# Antibody side-chain swaps against a thioredoxin domain-containing protein

The target was a thioredoxin domain-containing protein from Candidatus Woesebacteria.

Target sequence, possibly one domain of the protein: MNTPTVENASVAIDLTSEDHIEGKQEAAVTLIEYGDFQCPACAAYYPLIKQLHGDFPDNLKVVFRHYPLTQIHKNAHPAARSAEAANLQGKFWEMHDKLYEQQEEWSNLGDPKDKFVEYADSIGLDKDKFLEDYDSQTVKDRIAVDITSGDRLGVNATPTFYLDGVKLSSVKSYQEFKDMVIREIQSKASQ

Starting antibody Fv: VH: QVQLVQSGAEVKKPGSSVKVSCKASGYTYTDYTIHWVRQAPGQGLEWMGVIYFYDGDTDYNQRFKGRVTITADESTSTAYMELSSLRSEDTAVYYCARGFGSSSAMDYWGQGTLVTVSS VL: DIVMTQTPLSLSVTPGQPASISCRSSRSLLDDDGLNYLHWYLQKPGQSPQLLIYKVSILNIGVPDRFSGSGSGTDFTLKISRVEAEDVGVYYCSQSVETPYTFGQGTKLEIK

Backbone model:
């Protein structure tokens, strides 16, 4: 039996209309990721999270919130800006996926902007609007909201996962992730 | 459990060097930084520099003018600070501290290493 | 270098009473991301410093909510709503907006 400690106690995390949700709004189980597009661990978890959502399409919604580790990942905030610029054209998740799938292409660039424009083009975005939004205060402010929400929860590393408000520790395999989601689905069904 | 454990106290002569170690455990190093901060007796805190475990990059307080070198051994999760050309005013407690990758706020500190420089 | 100036340098407080410490920076601590990089540390007698508050107002894990931080730009405040005996020590503000990172000179808090 693994009873939550103070660190793992359930917290109320309110979703807003601005949150990036993959899955059905009415899905009973919510997985929130505080993530950094330049983080190697986040990129490693990315295919697992995609598989997890695919295995529970009616019961699980996945939420991504920005938490760029800007003091160690020089291109993390630029990448977050590219995802939010894509969001302003309705394609947050397409850019999110491109950024993780192509992480090695842009992580070590001095200025990744041209590479992000390539990605924007490849997913069908208006390139001029993307560039205008990429440097906009609107995009920067949106990222700051997520950073602030993570700070208030004590997020200080990425990825950090919350499953229905419980901070997950040390998830080492897809099967472990899946078992946690199954237990949460079952818990909700018996309520 | 996050721990930063430093090497023991040292007594040094002026003109020599000291190398203090800081072994980190209980967390994933690539999301954090290690800072070095010193405190002379009865004085406040002075930032010396930082190392990034992820790529080994460093940044230094230029007040030390190349006398400080910070290194890391990723395989042992240990950071080192070497201060050369020691002077009596370098007598201080030397701390390592873990910094957040997001802000460089320092949430865990080592126990401190007293370095005494005397003739 | 950004100079951090604390006032007062010393406080003597009756247990249960509030305390307030001011920190001023010689330049703005507001970064391009719209956030202020101002942190507060406590060094208890004989101990290493510990993080209390980071980015102005975010309590570090385990820090009681009688501590709060506020401010922006160049003027910041740490408040303790009810001082307890365990709060004795030296309080430092610090900036991490540009290197070299710098600390205030410290505020010693004592119990009357």

All structures and binding outcomes here were predicted by computer rather than measured.

## Contacts near Asn156, Gln71 and Asp151

Step 1 combined H:Tyr32Leu with L:Leu35Gln (H: and L: mark the heavy and light chains, target residues have no prefix, and numbering is sequential along each chain). In CDR-H1, H:Tyr32 had hydrogen-bonded to Asn156 and rested against Ala157, while L:Leu35 in CDR-L1 had grazed Ile147 and Thr148. Predicted affinity was lower than for the starting design, which remained the reference, the best design so far. The variant could not be placed reliably on the target. Leucine cannot make the tyrosine's hydrogen bond, and glutamine is a polar neighbor for Ile147, so either swap may have been responsible.

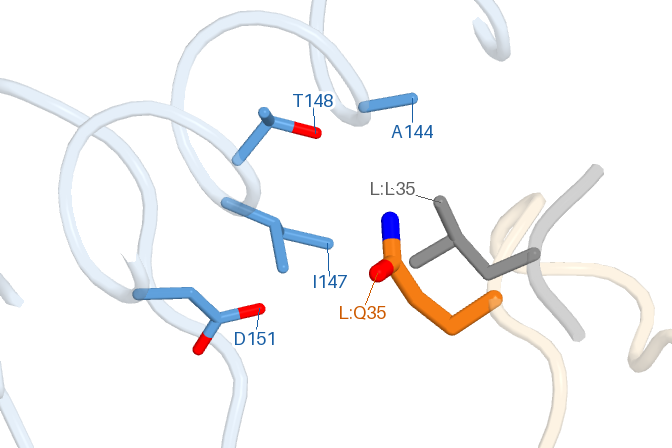
L:Leu35Gln is shown near Ala144, Ile147, Thr148 and Asp151, with the old side chain gray, the new one orange and the target's residues blue. Only one of the repeated predictions is pictured each time, with dashes for its possible hydrogen bonds; the text goes by what most predictions agree on, which may be fewer bonds.

Step 2 made the swap H:Ser104Tyr in CDR-H3, where the serine had formed a hydrogen bond with Gln71. The variant ranked far lower, and the reference was kept. No dependable model of the complex emerged. Both residues carry a hydroxyl, but tyrosine holds it at the far end of a ring, which was probably too bulky this close to the target's loop.

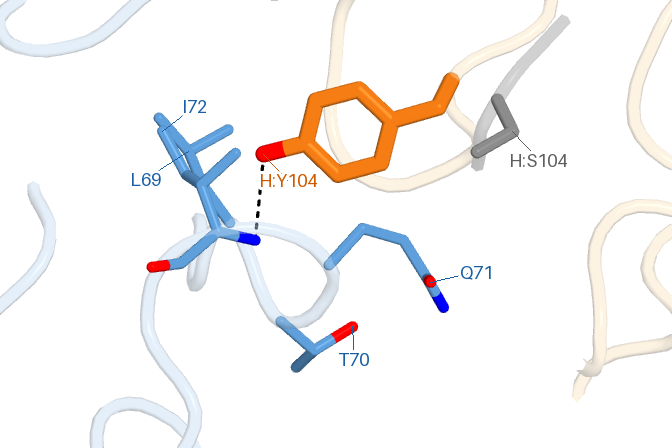
H:Ser104Tyr is shown beside Leu69, Thr70, Gln71 and Ile72.

In step 3, L:Ile58Asp replaced a CDR-L2 residue that had lain against Asp151. The swap was computed to be strongly unfavorable and was dropped. The binding arrangement became uncertain, but charge offers a likely explanation. The new carboxylate would have faced another on Asp151, and might also have disturbed that residue's salt bridge with L:Lys55.

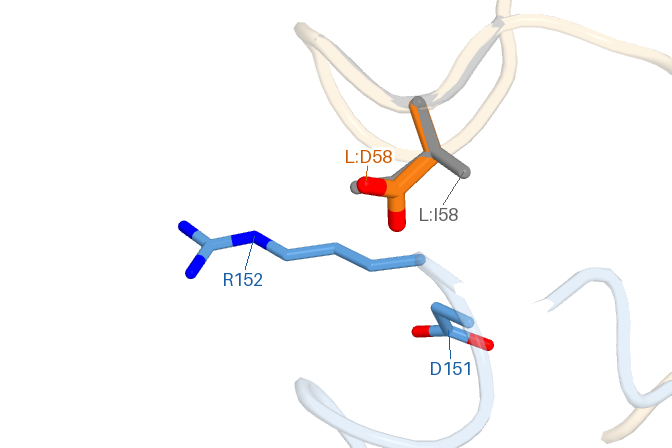
L:Ile58Asp is shown near Asp151 and Arg152, with the variant superimposed on the earlier design's pose.

Step 4 paired H:Thr30Tyr with L:Leu35Trp. The old residues had made only glancing contacts, H:Thr30 with Ile72 and L:Leu35 with Ile147 and Thr148. Predicted affinity fell sharply, so the starting design stayed the reference. The prediction settled on no trustworthy placement. Either large ring may have crowded the interface, and their effects could not be separated.

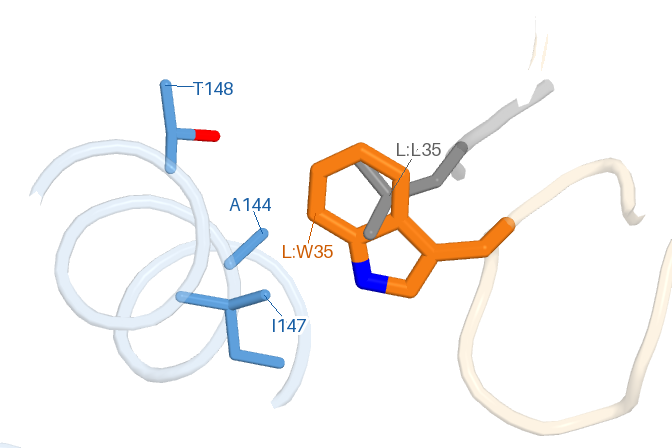
L:Leu35Trp is shown beside Ala144, Ile147 and Thr148.

## Around His77, Pro40 and the Thr70 loop

Step 5 introduced H:Phe100Gln and L:Asp33Asn. H:Phe100 in CDR-H3 had leaned on Asn156, and L:Asp33 in CDR-L1 had just reached His77 and Ala144. Together the swaps were expected to enhance affinity, and this variant became the reference.

L:Asn33 lay against His77 and hydrogen-bonded to it, while H:Gln100 only brushed Gln71 and Asn156. Thr70 gained hydrogen bonds with the H:Ser102 backbone and with L:Tyr37, although H:Ser102 lost its bond to Tyr67. A neutral amide, able to both donate and accept hydrogen bonds, may have suited the His77 site better than a carboxylate. Neither swap was tested alone, however, so the gain belonged to the pair.

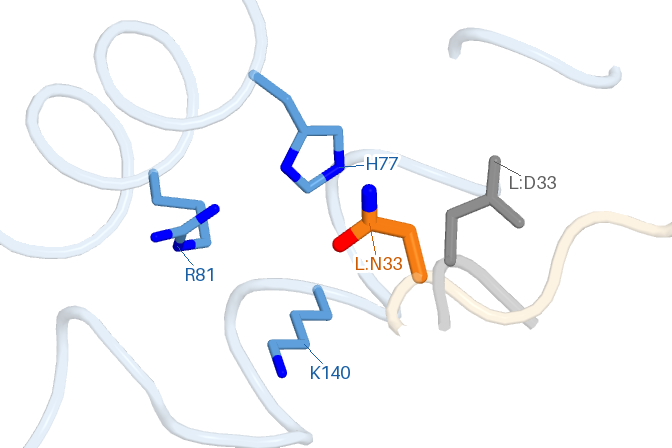
L:Asp33Asn is shown near His77, Arg81 and Lys140.

Step 6 tested H:Tyr54Ala, removing a CDR-H2 ring that had rested on Pro40 and His73. Predicted affinity was essentially unchanged, and the swap was not adopted. The alanine made no lasting contact with the target. The ring's contacts apparently contributed little, a reminder that a residue can touch the target without being needed.

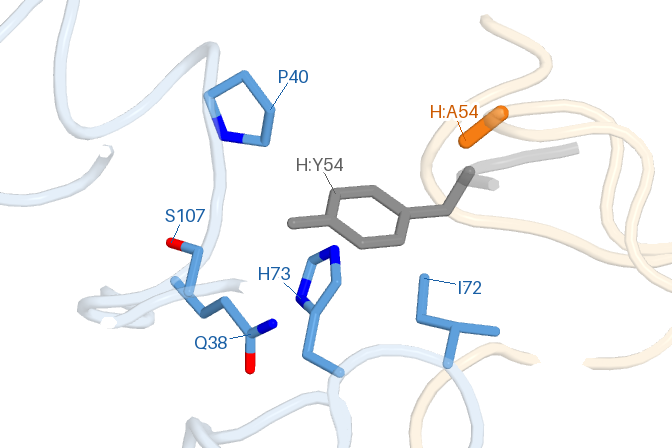
H:Tyr54Ala is shown with Gln38, Pro40, Ile72, His73 and Ser107.

Step 7 brought together H:Tyr32Glu, H:Ser102Asn and L:Lys55Tyr. H:Tyr32 had engaged Asn156 and Ala157, H:Ser102 had sat against Tyr67 with its backbone bonded to Thr70, and L:Lys55 had formed the salt bridge with Asp151. The combination ranked far below the reference and was discarded. No reliable complex was predicted. Giving up both an aromatic contact and a charge pair could account for this, but no single swap could be blamed.

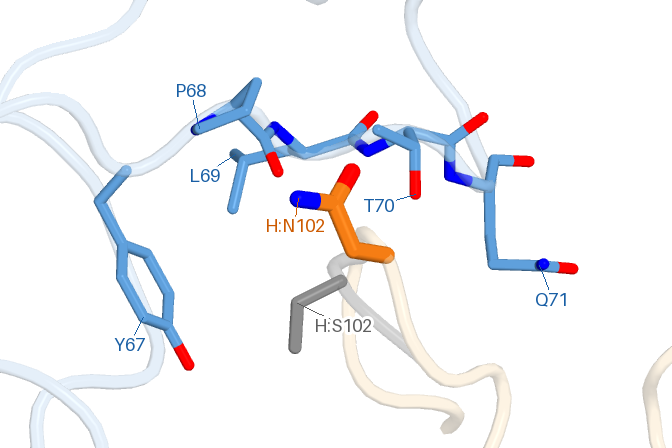
H:Ser102Asn is shown beside Tyr67, Pro68, Leu69, Thr70 and Gln71, with the variant superimposed on the earlier design's pose.

## The Ile147 helix and the Ala157 loop

Step 8 made the single swap L:Leu35Phe, where the leucine had been in light contact with Ile147. Predicted affinity was higher, and the variant took over as the reference. The phenyl ring settled against both Ala144 and Ile147, which lie about a turn apart on one face of a helix. It probably covered this nonpolar patch more fully than leucine had. The gain came despite the loss of the hydrogen bond between L:Tyr37 and Thr70.

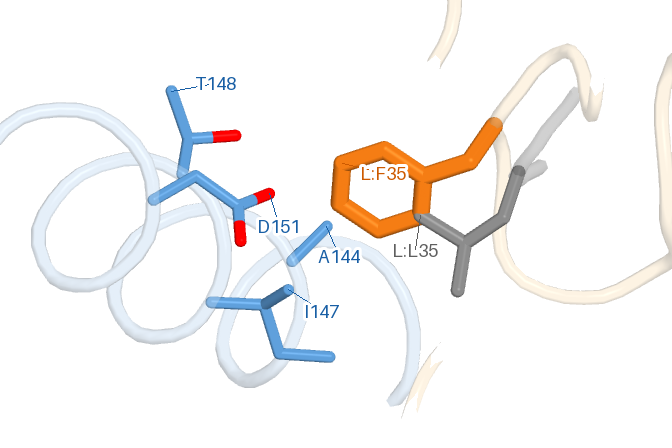
L:Leu35Phe is shown with Ala144, Ile147, Thr148 and Asp151.

In step 9, H:Asp31Trp enlarged a CDR-H1 residue that had been in contact with Ala157. This swap was expected to reduce affinity greatly and was rejected.

The tryptophan reached Ala41 and Pro159, H:Gln100 drew closer to Asn156, and L:Tyr37 engaged Thr70 and Gln71. However, the backbones of H:Gly101 and H:Ser102 lost their hydrogen bonds to Thr70, and H:Ser104 lost its bond to Gln71. Accommodating the large ring probably shifted CDR-H3 on the target, costing more than the new contacts returned.

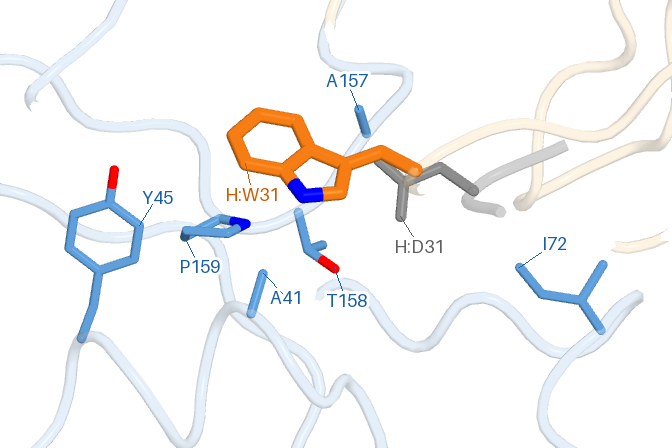
H:Asp31Trp is shown among Ala41, Tyr45, Ile72, Ala157, Thr158 and Pro159.

Step 10, L:Phe35Tyr, added a hydroxyl to the ring that covered Ala144 and Ile147. The change was computed to be unfavorable, so phenylalanine stayed. Tyrosine still met Ile147 but no longer lay against Ala144, and L:Tyr37 regained its bond to Thr70. The hydroxyl found no hydrogen-bond partner on the target and may have pushed the ring off part of the nonpolar patch.

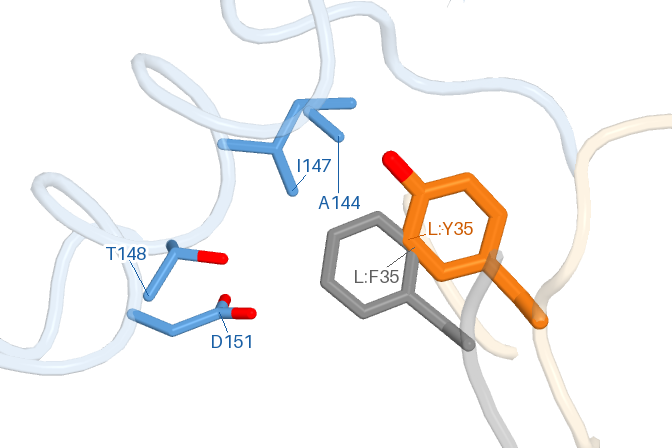
L:Phe35Tyr is shown with Ala144, Ile147, Thr148 and Asp151.

## The Tyr67–Ile72 loop and the light-chain contacts

Step 11 removed a hydroxyl with H:Tyr52Phe, at a CDR-H2 position whose ring had lain against Ile72. The variant ranked about level with the reference, which was retained. Phenylalanine made the same contact, suggesting that the hydroxyl added little here.

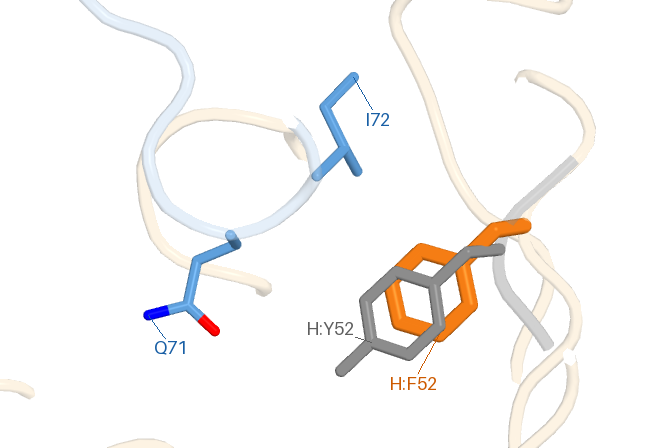
H:Tyr52Phe is shown beside Gln71 and Ile72.

Step 12 combined H:Tyr32Asp, L:Asn33Asp and L:Leu59Pro. H:Tyr32 had contacted Asn156 and Ala157, L:Asn33 had bonded to His77, and L:Leu59 in CDR-L2 had made no persistent contact with the target. Predicted affinity was lower, and none of the swaps was kept.

H:Asp32 and L:Pro59 stayed clear of the target, while L:Asp33 left His77 and hydrogen-bonded to Thr70. L:Tyr37 gained contact with Thr70 and Gln71, but the backbone bonds from H:Gly101 and H:Ser102 to Thr70 disappeared. The losses at Asn156, His77 and Thr70 could each have contributed, as could the proline's constraint on its loop.

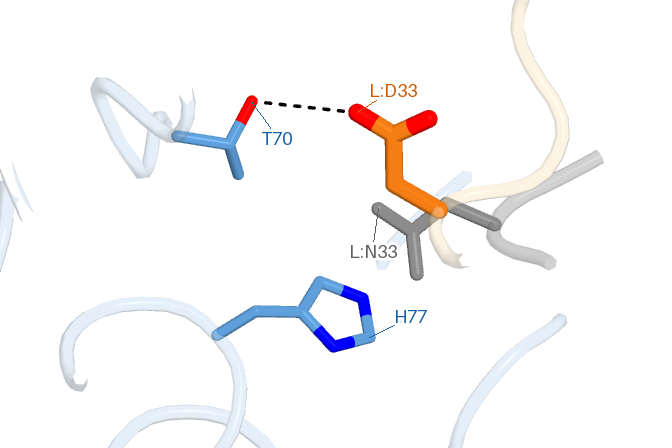
L:Asn33Asp is shown with Thr70 and His77.

Step 13 tested H:Ser102Arg. In the current reference, the serine touched and hydrogen-bonded to Tyr67, and its backbone bonded to Thr70. The arginine variant ranked far lower and was set aside.

Arginine made extensive contacts, lying along Tyr67, Leu69 and Ile147 and hydrogen-bonding to Thr70 and the Pro68 backbone. H:Gln100 also closed on Asn156. Yet the bonds from H:Gly101 to Thr70 and from H:Ser104 to Gln71 were lost. The long, charged side chain seemed to fit only by displacing its neighbors in CDR-H3.

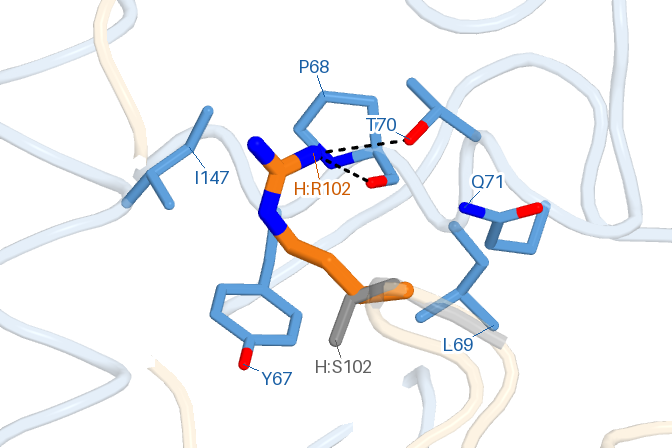
H:Ser102Arg is shown among Tyr67, Pro68, Leu69, Thr70, Gln71 and Ile147.

Step 14 made the swaps L:Asp32Ser, L:Ser57Asp and L:Ile58Val. L:Asp32 had skimmed Lys140, L:Ser57 had made no regular contact with the target, and L:Ile58 had rested against Asp151. The set was computed to be favorable and became the new reference.

The swapped positions behaved much as before: L:Ser32 skimmed Lys140, L:Asp57 stayed off the target, and L:Val58 kept a neutral side chain against Asp151. Elsewhere, H:Gln100 pressed against Asn156, and L:Tyr37 bonded to Thr70 and lay against Gln71, with no contacts lost. A subtle reseating of the loops may have helped, but the contacts did not reveal which swap mattered.

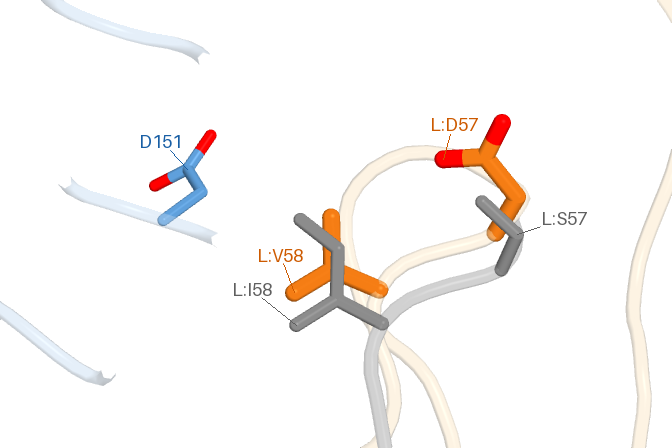
L:Ile58Val and L:Ser57Asp are shown near Asp151.

Step 15 paired H:Ser102Asn with L:Tyr101Asn. H:Ser102 had engaged Tyr67 and Thr70, and L:Tyr101 in CDR-L3 had hydrogen-bonded to Gln71. Predicted affinity stayed about the same, and the reference did not change.

H:Asn102 still touched Tyr67 and kept the backbone bond to Thr70, but traded the Tyr67 hydrogen bond for one to the Pro68 backbone. L:Asn101 fell out of contact, and L:Tyr37 let go of Thr70 and Gln71. Unless opposing effects canceled, both swaps were tolerated, which would point to H:Tyr32Glu or L:Lys55Tyr as the larger problem in step 7.

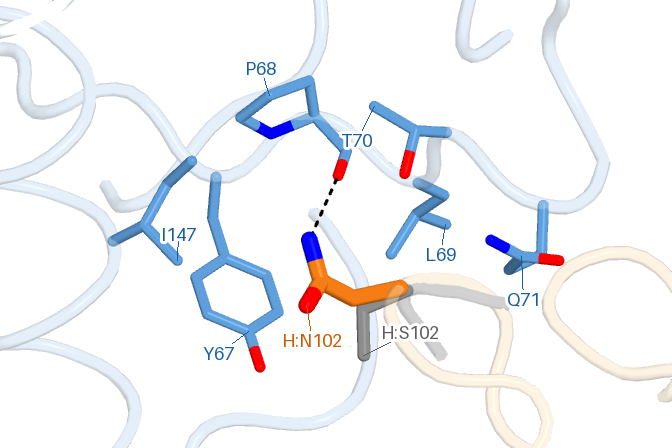
H:Ser102Asn is shown among Tyr67, Pro68, Leu69, Thr70, Gln71 and Ile147.

## The interface as a whole

The best design overall was the reference from step 14, carrying H:Phe100Gln, L:Asp32Ser, L:Asp33Asn, L:Leu35Phe, L:Ser57Asp and L:Ile58Val. Its predicted affinity was far higher than that of the starting design, and its interface was modeled with confidence.

Final sequence: VH: QVQLVQSGAEVKKPGSSVKVSCKASGYTYTDYTIHWVRQAPGQGLEWMGVIYFYDGDTDYNQRFKGRVTITADESTSTAYMELSSLRSEDTAVYYCARGQGSSSAMDYWGQGTLVTVSS VL: DIVMTQTPLSLSVTPGQPASISCRSSRSLLDSNGFNYLHWYLQKPGQSPQLLIYKVDVLNIGVPDRFSGSGSGTDFTLKISRVEAEDVGVYYCSQSVETPYTFGQGTKLEIK

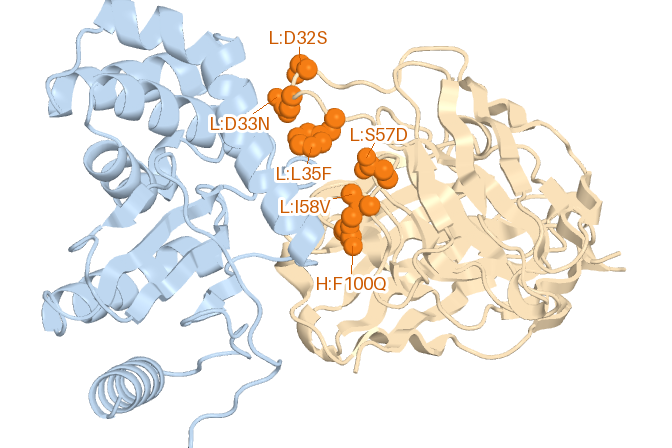
The whole final complex is shown with the target pale blue, the binder pale orange and the side chains that differ from the start as orange spheres.

## What the target wants from a binder

The predictions favored a CDR-H3 lying closely along the Tyr67–Gln71 loop, with backbone hydrogen bonds from H:Gly101 and H:Ser102 and a small polar side chain at H:104. Serine suited H:102 and asparagine appeared acceptable. Arginine there, tyrosine at H:104 and tryptophan at H:31 each greatly reduced predicted affinity.

On the helical side, the predictions preferred phenylalanine at L:35 over leucine or tyrosine to cover Ala144 and Ile147. Beside Asp151 they favored isoleucine or valine at L:58 and strongly disfavored aspartate. They also supported L:Lys55 for the salt bridge, L:Asn33 at His77 and H:Tyr32 at Asn156, although these positions were only ever changed alongside others.

The H:Tyr54 ring and the H:Tyr52 hydroxyl appeared dispensable, and the bond from L:Tyr37 to Thr70 occurred in both higher- and lower-ranking variants. Above all, the predictions favored avoiding swaps that gained contacts at the expense of the CDR-H3 hydrogen bonds to Thr70 and Gln71.